The target is a PadR family transcriptional regulator.

Target sequence: MRTPFERFKKSLTQDNLWIYILILLKKENLYPYEIKKKINKIFGFKPSTMTIYLVINRLKFGGYITVEKTTKDRGPEKTYYKIIEKGKKELEKARRFYKELNF

Starting minibinder sequence: SLDEDEDAANAAFSPELGEVFGKLITFIFDAIKAGDENASLSQFYPLASKKDLKRMVRIIFRFIERDGLADDSVKRTFENLLGQ

The predicted pose of the binder on its target:
């Protein structure tokens, strides 16, 4: 049975993955596999590959991120994403919201 | 939430199908953005069964429909995809 804290943590992480993706893309342009790995390494949770792709594509479709470049070296095609102004503004709204909760 | 339930359902796919699903998601979002209602799944047939691909398409449609993005053109696109 999931505790109230476990539900809270999942709500703030898995259900709001877009925040963590935008934080990462504000620092550097990344492709989906790198985003997945950095979410785990930096923020300590492991979203599925499917969830990463769904959220990235929702962000792109909404105009919060865009494609920087696509490369095809030896391995699979890599599509790098970058945050754009609408995404930066949305992230700042989330930052202000959390600050105002003032635990 | 509905996103959490969809993640749990999609985690049942094998690792190989997980990568196919990621490519399919990107392909479908690109088709919708371009207004390509006749997009073809043929590039995916070597990678997964038609049964698995249609299951993936239905999951993606539910995600898009829940997000309020399913206008008439998007619905026609998914009808075409599911008819392949």
């Amino acid at each position: 049975m999931r505790t109230p804290f476990e539900r809270f943590k999942k709500s703030l992480t898995q259900d709001n993955l877009w925040i963590y993706i935008l934080i990462l893309l504000k620092k550097e342009n990344l492709y989906p596999y790198e985003i997945k790995k950095k979410i785990n390494k930096i923020f300590g949770f492991k979203p599925s590959t499917m969830t990463i792709y769904l959220v990235i594509n929702r962000l792109k479709f909404g105009g919060y991120i865009t494609v920087e470049k696509t490369t095809k070296d030896r391995g699979p095609e890599k599509t790098y994403y970058k945050i754009i102004e609408k995404g930066k503004k949305e992230l700042e709204k989330a930052r202000r919201f959390y600050k105002e909760l003032n635990f | 939430s509905l996103d959490e339930d969809e993640d749990a359902a999609n985690a049942a796919f094998s690792p190989e199908l997980g990568e196919v699903f990621g490519k399919l998601i990107t392909f479908i979002f690109d088709a919708i953005k371009a207004g390509d209602e006749n997009a073809s799944l043929s590039q995916f047939y070597p990678l997964a069964s038609k049964k698995d691909l249609k299951r993936m398409v239905r999951i993606i449609f539910r995600f898009i429909e829940r997000d309020g993005l399913a206008d008439d053109s998007v619905k026609r696109t998914f009808e075409n995809l599911l008819g392949q």

Nothing here was measured experimentally; the structures and the effects on binding are all computational predictions.

The first mutant carried p.Lys33Asn, in helix 2 of the binder, where the lysine had rested against the target's Phe61. This substitution was predicted to destabilize the complex severely, and the starting design remained the running best. The mutant could not be placed reliably on the target, so its contacts were unknown. Lysine's methylene chain can cover part of an aromatic ring, and the short, polar asparagine probably could not.

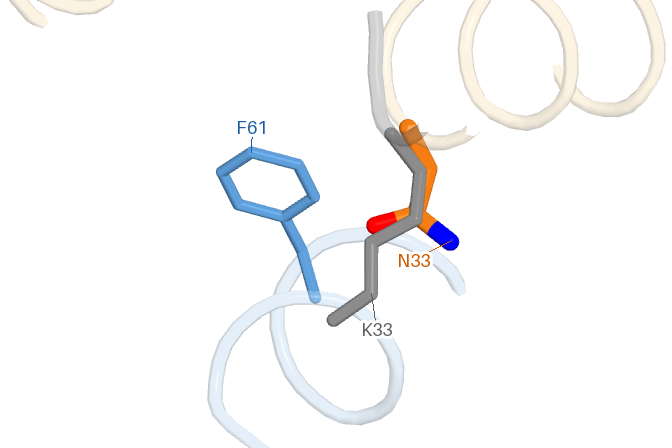
The site of p.Lys33Asn beside target Phe61, with the old side chain in gray, the new one in orange and the target in blue, as in all the close-ups. Throughout, dashed lines are the polar contacts of just the one model drawn; only those that persist from model to model count as bonds in the text.

In helix 4, p.Phe63Tyr added a hydroxyl to a binder ring that lay against target Leu54 and Arg58. The change was expected to hurt and was not kept. Again there was no trustworthy model of the bound state, but the hydroxyl may have lacked either room or a hydrogen-bonding partner.

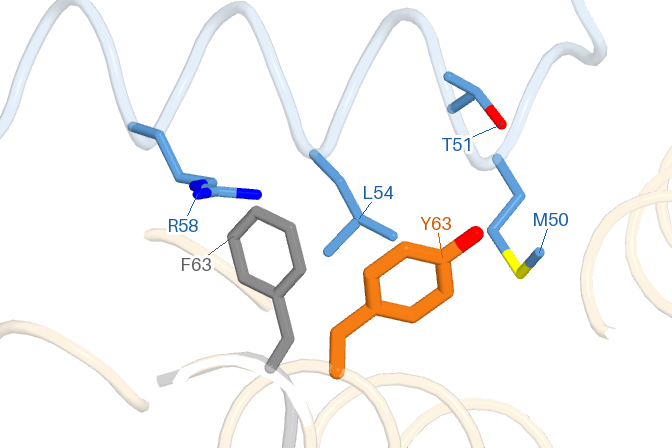
The binder's p.Phe63Tyr with target Met50, Thr51, Leu54 and Arg58.

With p.Lys33Arg, the binder lysine on target Phe61 was exchanged for the other strongly basic residue. This was predicted to destabilize the complex, though less than asparagine had, and Lys33 stayed. The binding geometry was uncertain. Positive charge alone was apparently insufficient, and lysine's slender chain may have fitted the ring better than a broad guanidinium group.

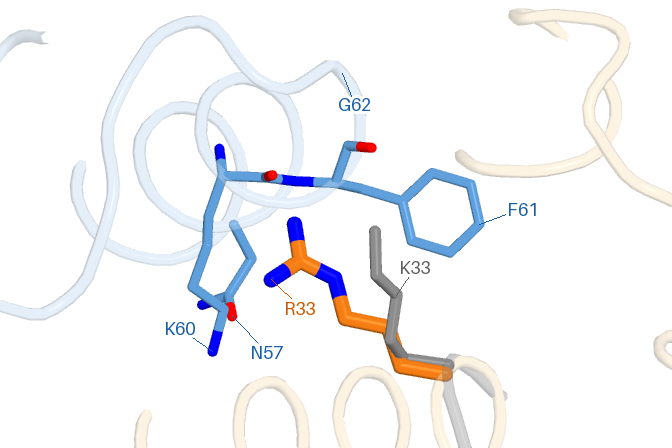
The p.Lys33Arg mutant laid onto the earlier design's pose, with target Asn57, Lys60, Phe61 and Gly62.

Next, p.Gly18Ile put a branched side chain on binder helix 2, where the glycine had only grazed target Thr49. It was predicted to stabilize the complex greatly, and this mutant became the running best. Ile18 nestled against target Thr49 and Met50. Elsewhere, binder Asn10 met target Ser48, binder Glu19 formed a hydrogen bond to target Tyr53, and binder Phe21 reached target Leu54, although the salt bridge from binder Asp30 to target Lys60 was lost. Most likely the isoleucine filled a gap and buried nonpolar surface; replacing a flexible glycine may also have steadied the helix.

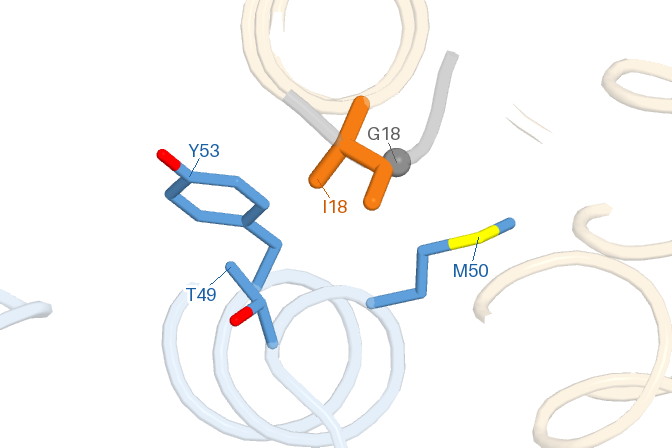
The site of p.Gly18Ile, with target Thr49, Met50 and Tyr53.

On that background, p.Leu69Glu replaced a binder loop leucine that leaned on target Arg58 and Phe61. The substitution was expected to hurt, so the leucine was retained. Glu69 merely brushed Arg58, formed no salt bridge with it and gave up Phe61. A new backbone hydrogen bond between binder Phe63 and target Arg58 seemingly could not repay the lost hydrophobic contact.

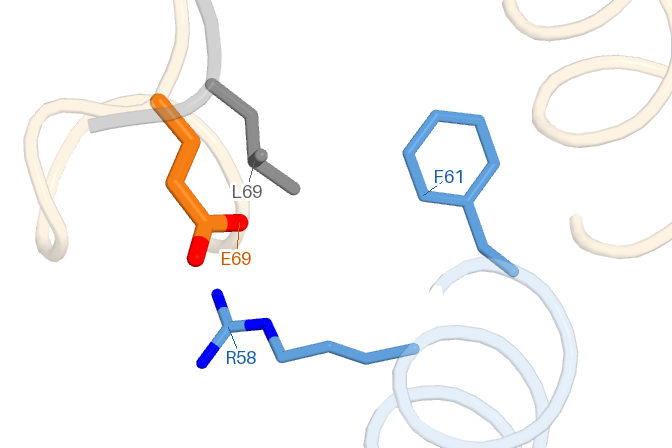
The binder's p.Leu69Glu beside target Arg58 and Phe61.

The substitution p.Ile18Asn put a polar residue of similar size in place of the isoleucine that covered target Thr49 and Met50. A large destabilization was predicted, and Ile18 stayed. Asn18 still touched Thr49 but not Met50. The binder also lost the hydrogen bond from Glu19 to target Tyr53 and the contact from Phe21 to target Leu54, while its Asp30 regained the salt bridge to target Lys60. Taken with the glycine result, this suggested that position 18 needed nonpolar bulk extending to Met50.

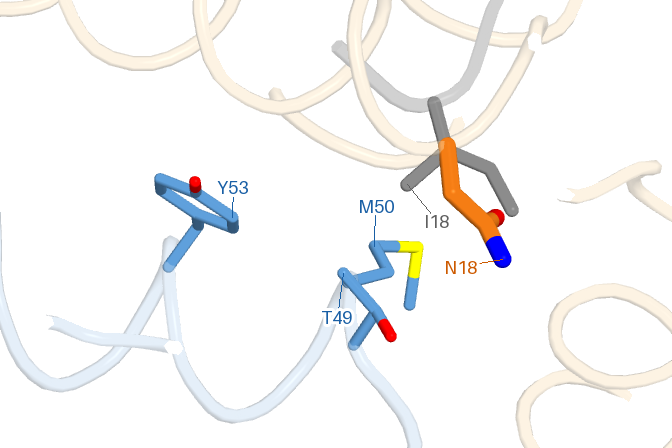
The site of p.Ile18Asn, with target Thr49, Met50 and Tyr53.

In binder helix 4, p.Asp67Glu added one methylene to an acid that formed a salt bridge with target Arg58. This was expected to help, and it joined Ile18 in the running best. Glu67 preserved the salt bridge and also lay against the arginine. The extra reach presumably allowed the side chains to pack together as well as pair their charges.

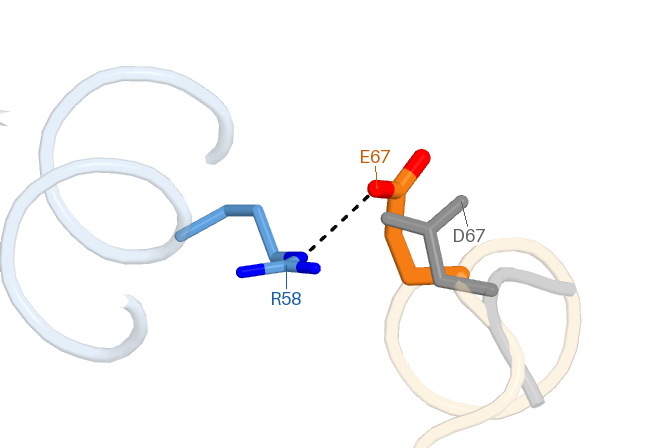
The binder's p.Asp67Glu next to target Arg58.

Over in binder helix 1, p.Asp7Ser changed an aspartate that made glancing contact with target Ser48 and Thr51. Predicted stability was essentially unchanged, and the substitution was not carried forward. Ser7 skimmed only Ser48, while binder Asp3 picked up a contact with target Gln14 and a hydrogen bond to target Thr51. These peripheral interactions appeared either to matter little or to offset one another.

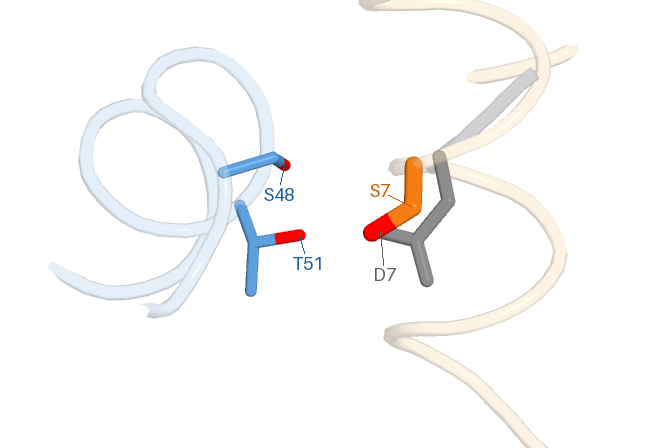
The site of p.Asp7Ser, with target Ser48 and Thr51.

The p.Ile25Thr mutant altered a residue of binder helix 2 that sat against target Tyr53, Leu54 and Asn57. It was predicted to stabilize the complex and became the running best. Thr25 held on to Leu54 and Asn57, binder Phe21 took over the contact with Tyr53, and the salt bridge between binder Asp30 and target Lys60 returned. Threonine is β-branched like isoleucine but smaller and more polar, which may have suited the neighboring Asn57 and let the helix settle. No hydrogen bond from its hydroxyl to the target was seen, so the benefit could have been largely indirect.

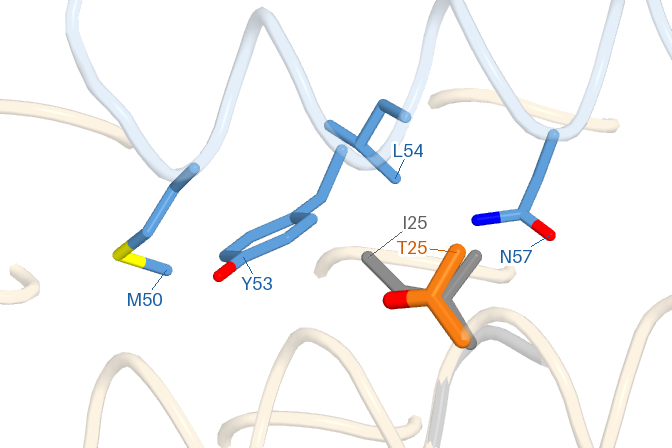
The binder's p.Ile25Thr among target Met50, Tyr53, Leu54 and Asn57.

In a binder loop, p.Ser14Asp placed a charge where the serine had no persistent contact with the target. It was expected neither to help nor to hurt, and the running best stood. Asp14 found no partner on the target either. A hydrogen bond appeared between binder Glu6 and target Thr51, apparently to little effect.

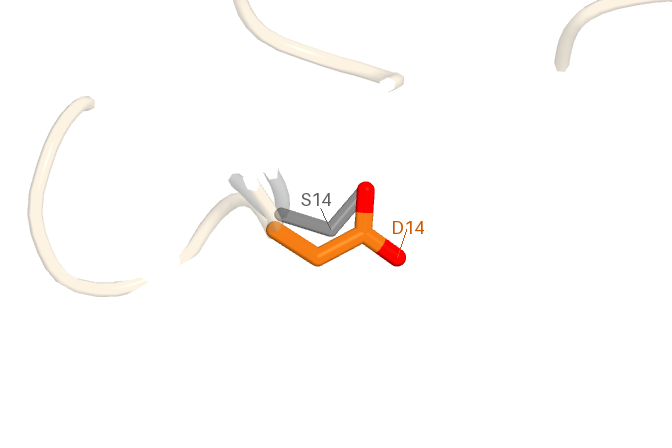
The site of p.Ser14Asp, with no target residue near enough to be drawn.

Then p.Glu19Met replaced the helix 2 glutamate that was hydrogen-bonded to target Tyr53. The complex was predicted to be about as stable as before, and the glutamate was kept. Met19 lay against target Pro76 instead, so one modest interaction may simply have been traded for another.

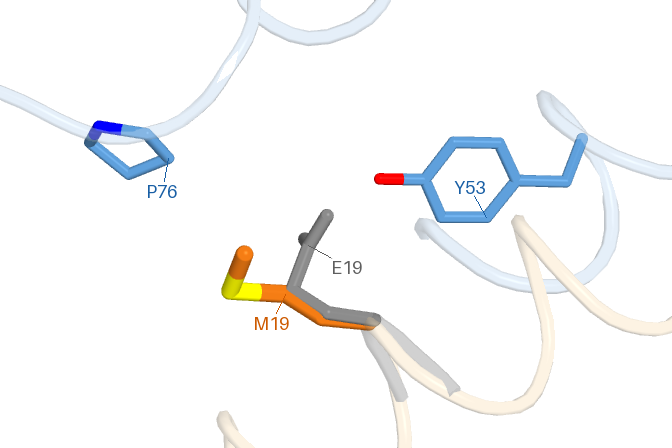
The binder's p.Glu19Met with target Tyr53 and Pro76.

With p.Glu67Gln, the binder side chain that both packed against target Arg58 and paired with its charge became neutral. No appreciable change in binding was expected, and Glu67 remained. Gln67 kept the packing and made a hydrogen bond to Arg58 in place of the salt bridge. Since glutamine matched glutamate and aspartate fell short, length seemed to count for more than formal charge.

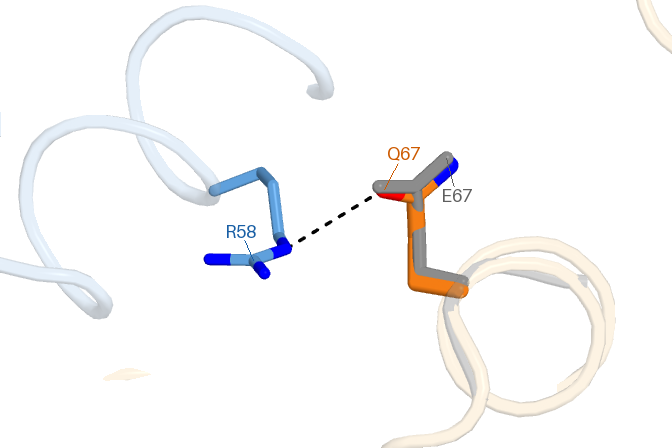
The site of p.Glu67Gln, next to target Arg58.

The substitution p.Glu19Ser shortened the binder's hydrogen-bonding partner for target Tyr53. Its predicted effect was neutral, and it was not adopted. Ser19 made no lasting contact with the target, while binder Glu6 gained a hydrogen bond to target Thr51. As with methionine, the bond to Tyr53 looked dispensable.

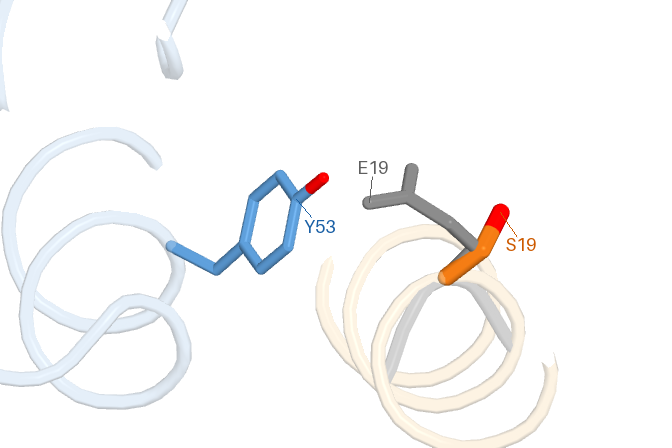
The binder's p.Glu19Ser near target Tyr53.

At a binder loop position with no regular contact across the interface, p.Ala11Met introduced a longer nonpolar side chain. This was predicted to leave stability much as it was, so the alanine stayed. Met11 did not engage the target either, and hydrophobic bulk presumably offered little without a surface to cover.

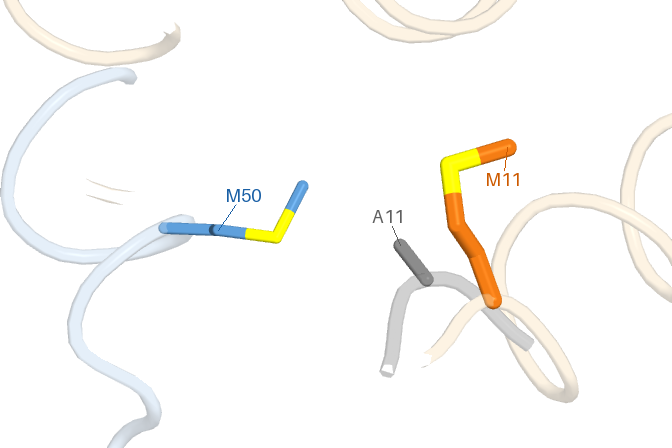
The site of p.Ala11Met, with target Met50.

In p.Glu19Asp, the binder acid that bonded to target Tyr53 kept its charge but lost a methylene. The expected effect was negligible, and the running best was unchanged. Asp19 made only a faint contact with the tyrosine. The same difference in length had mattered at binder position 67, so the indifference here suggested that position 19 bore little of the load.

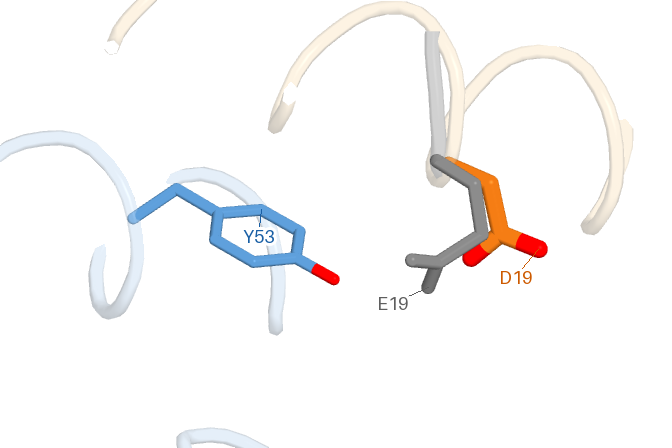
The binder's p.Glu19Asp near target Tyr53.

In binder helix 1, p.Ala8Ser added a hydroxyl to an alanine that had no consistent contact with the target. It was predicted neither to stabilize nor to destabilize the complex and was left out. Ser8 likewise stayed off the interface, which probably explained the result.

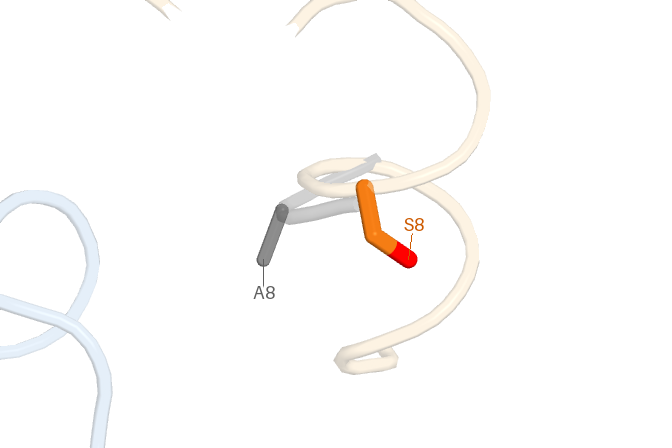
The site of p.Ala8Ser, with the old binder laid onto the new pose and no target residue close enough to be drawn.

The best design overall combined p.Gly18Ile, p.Ile25Thr and p.Asp67Glu. It was predicted to form a far more stable complex than the starting design, and its interface was modelled with confidence.

Final sequence: SLDEDEDAANAAFSPELIEVFGKLTTFIFDAIKAGDENASLSQFYPLASKKDLKRMVRIIFRFIEREGLADDSVKRTFENLLGQ

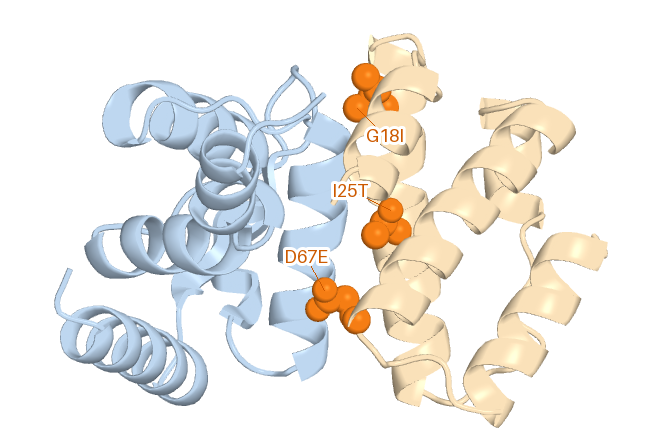
The whole final complex, with the target in pale blue, the binder in pale orange and the side chains of Ile18, Thr25 and Glu67 as orange spheres.

Taken together, the predictions favored a binder that covered the target's helical surface from Thr49 to Phe61 with helices 2 and 4. At one end, they called for a substantial nonpolar side chain at binder position 18, where isoleucine met target Thr49 and Met50, with binder Phe13 and Phe21 also gathered around that methionine. In the middle, binder Phe21 covered target Tyr53 and Leu54, and binder Phe63 lay on target Leu54, Val55 and Arg58. Beside them, the smaller threonine was preferred to isoleucine at binder position 25, and binder Thr26 hydrogen-bonded to target Asn57. At the other end, target Phe61 was surrounded by binder Phe29, Ile32, Leu69 and Lys33, the lysine also bonding to its backbone, while binder Asp30 paired with target Lys60. Target Arg58 was best served by a polar side chain at binder position 67 long enough to lie against it, either glutamate or glutamine.

The predictions argued against glycine or asparagine at binder position 18, asparagine or arginine at 33, tyrosine at 63, aspartate at 67 and glutamate at 69. They were indifferent to the substitutions tried at binder positions 7, 8, 11, 14 and 19. On the whole, they favored well-fitted packing around target Met50, Leu54, Arg58 and Phe61 over additional polar contacts at the rim.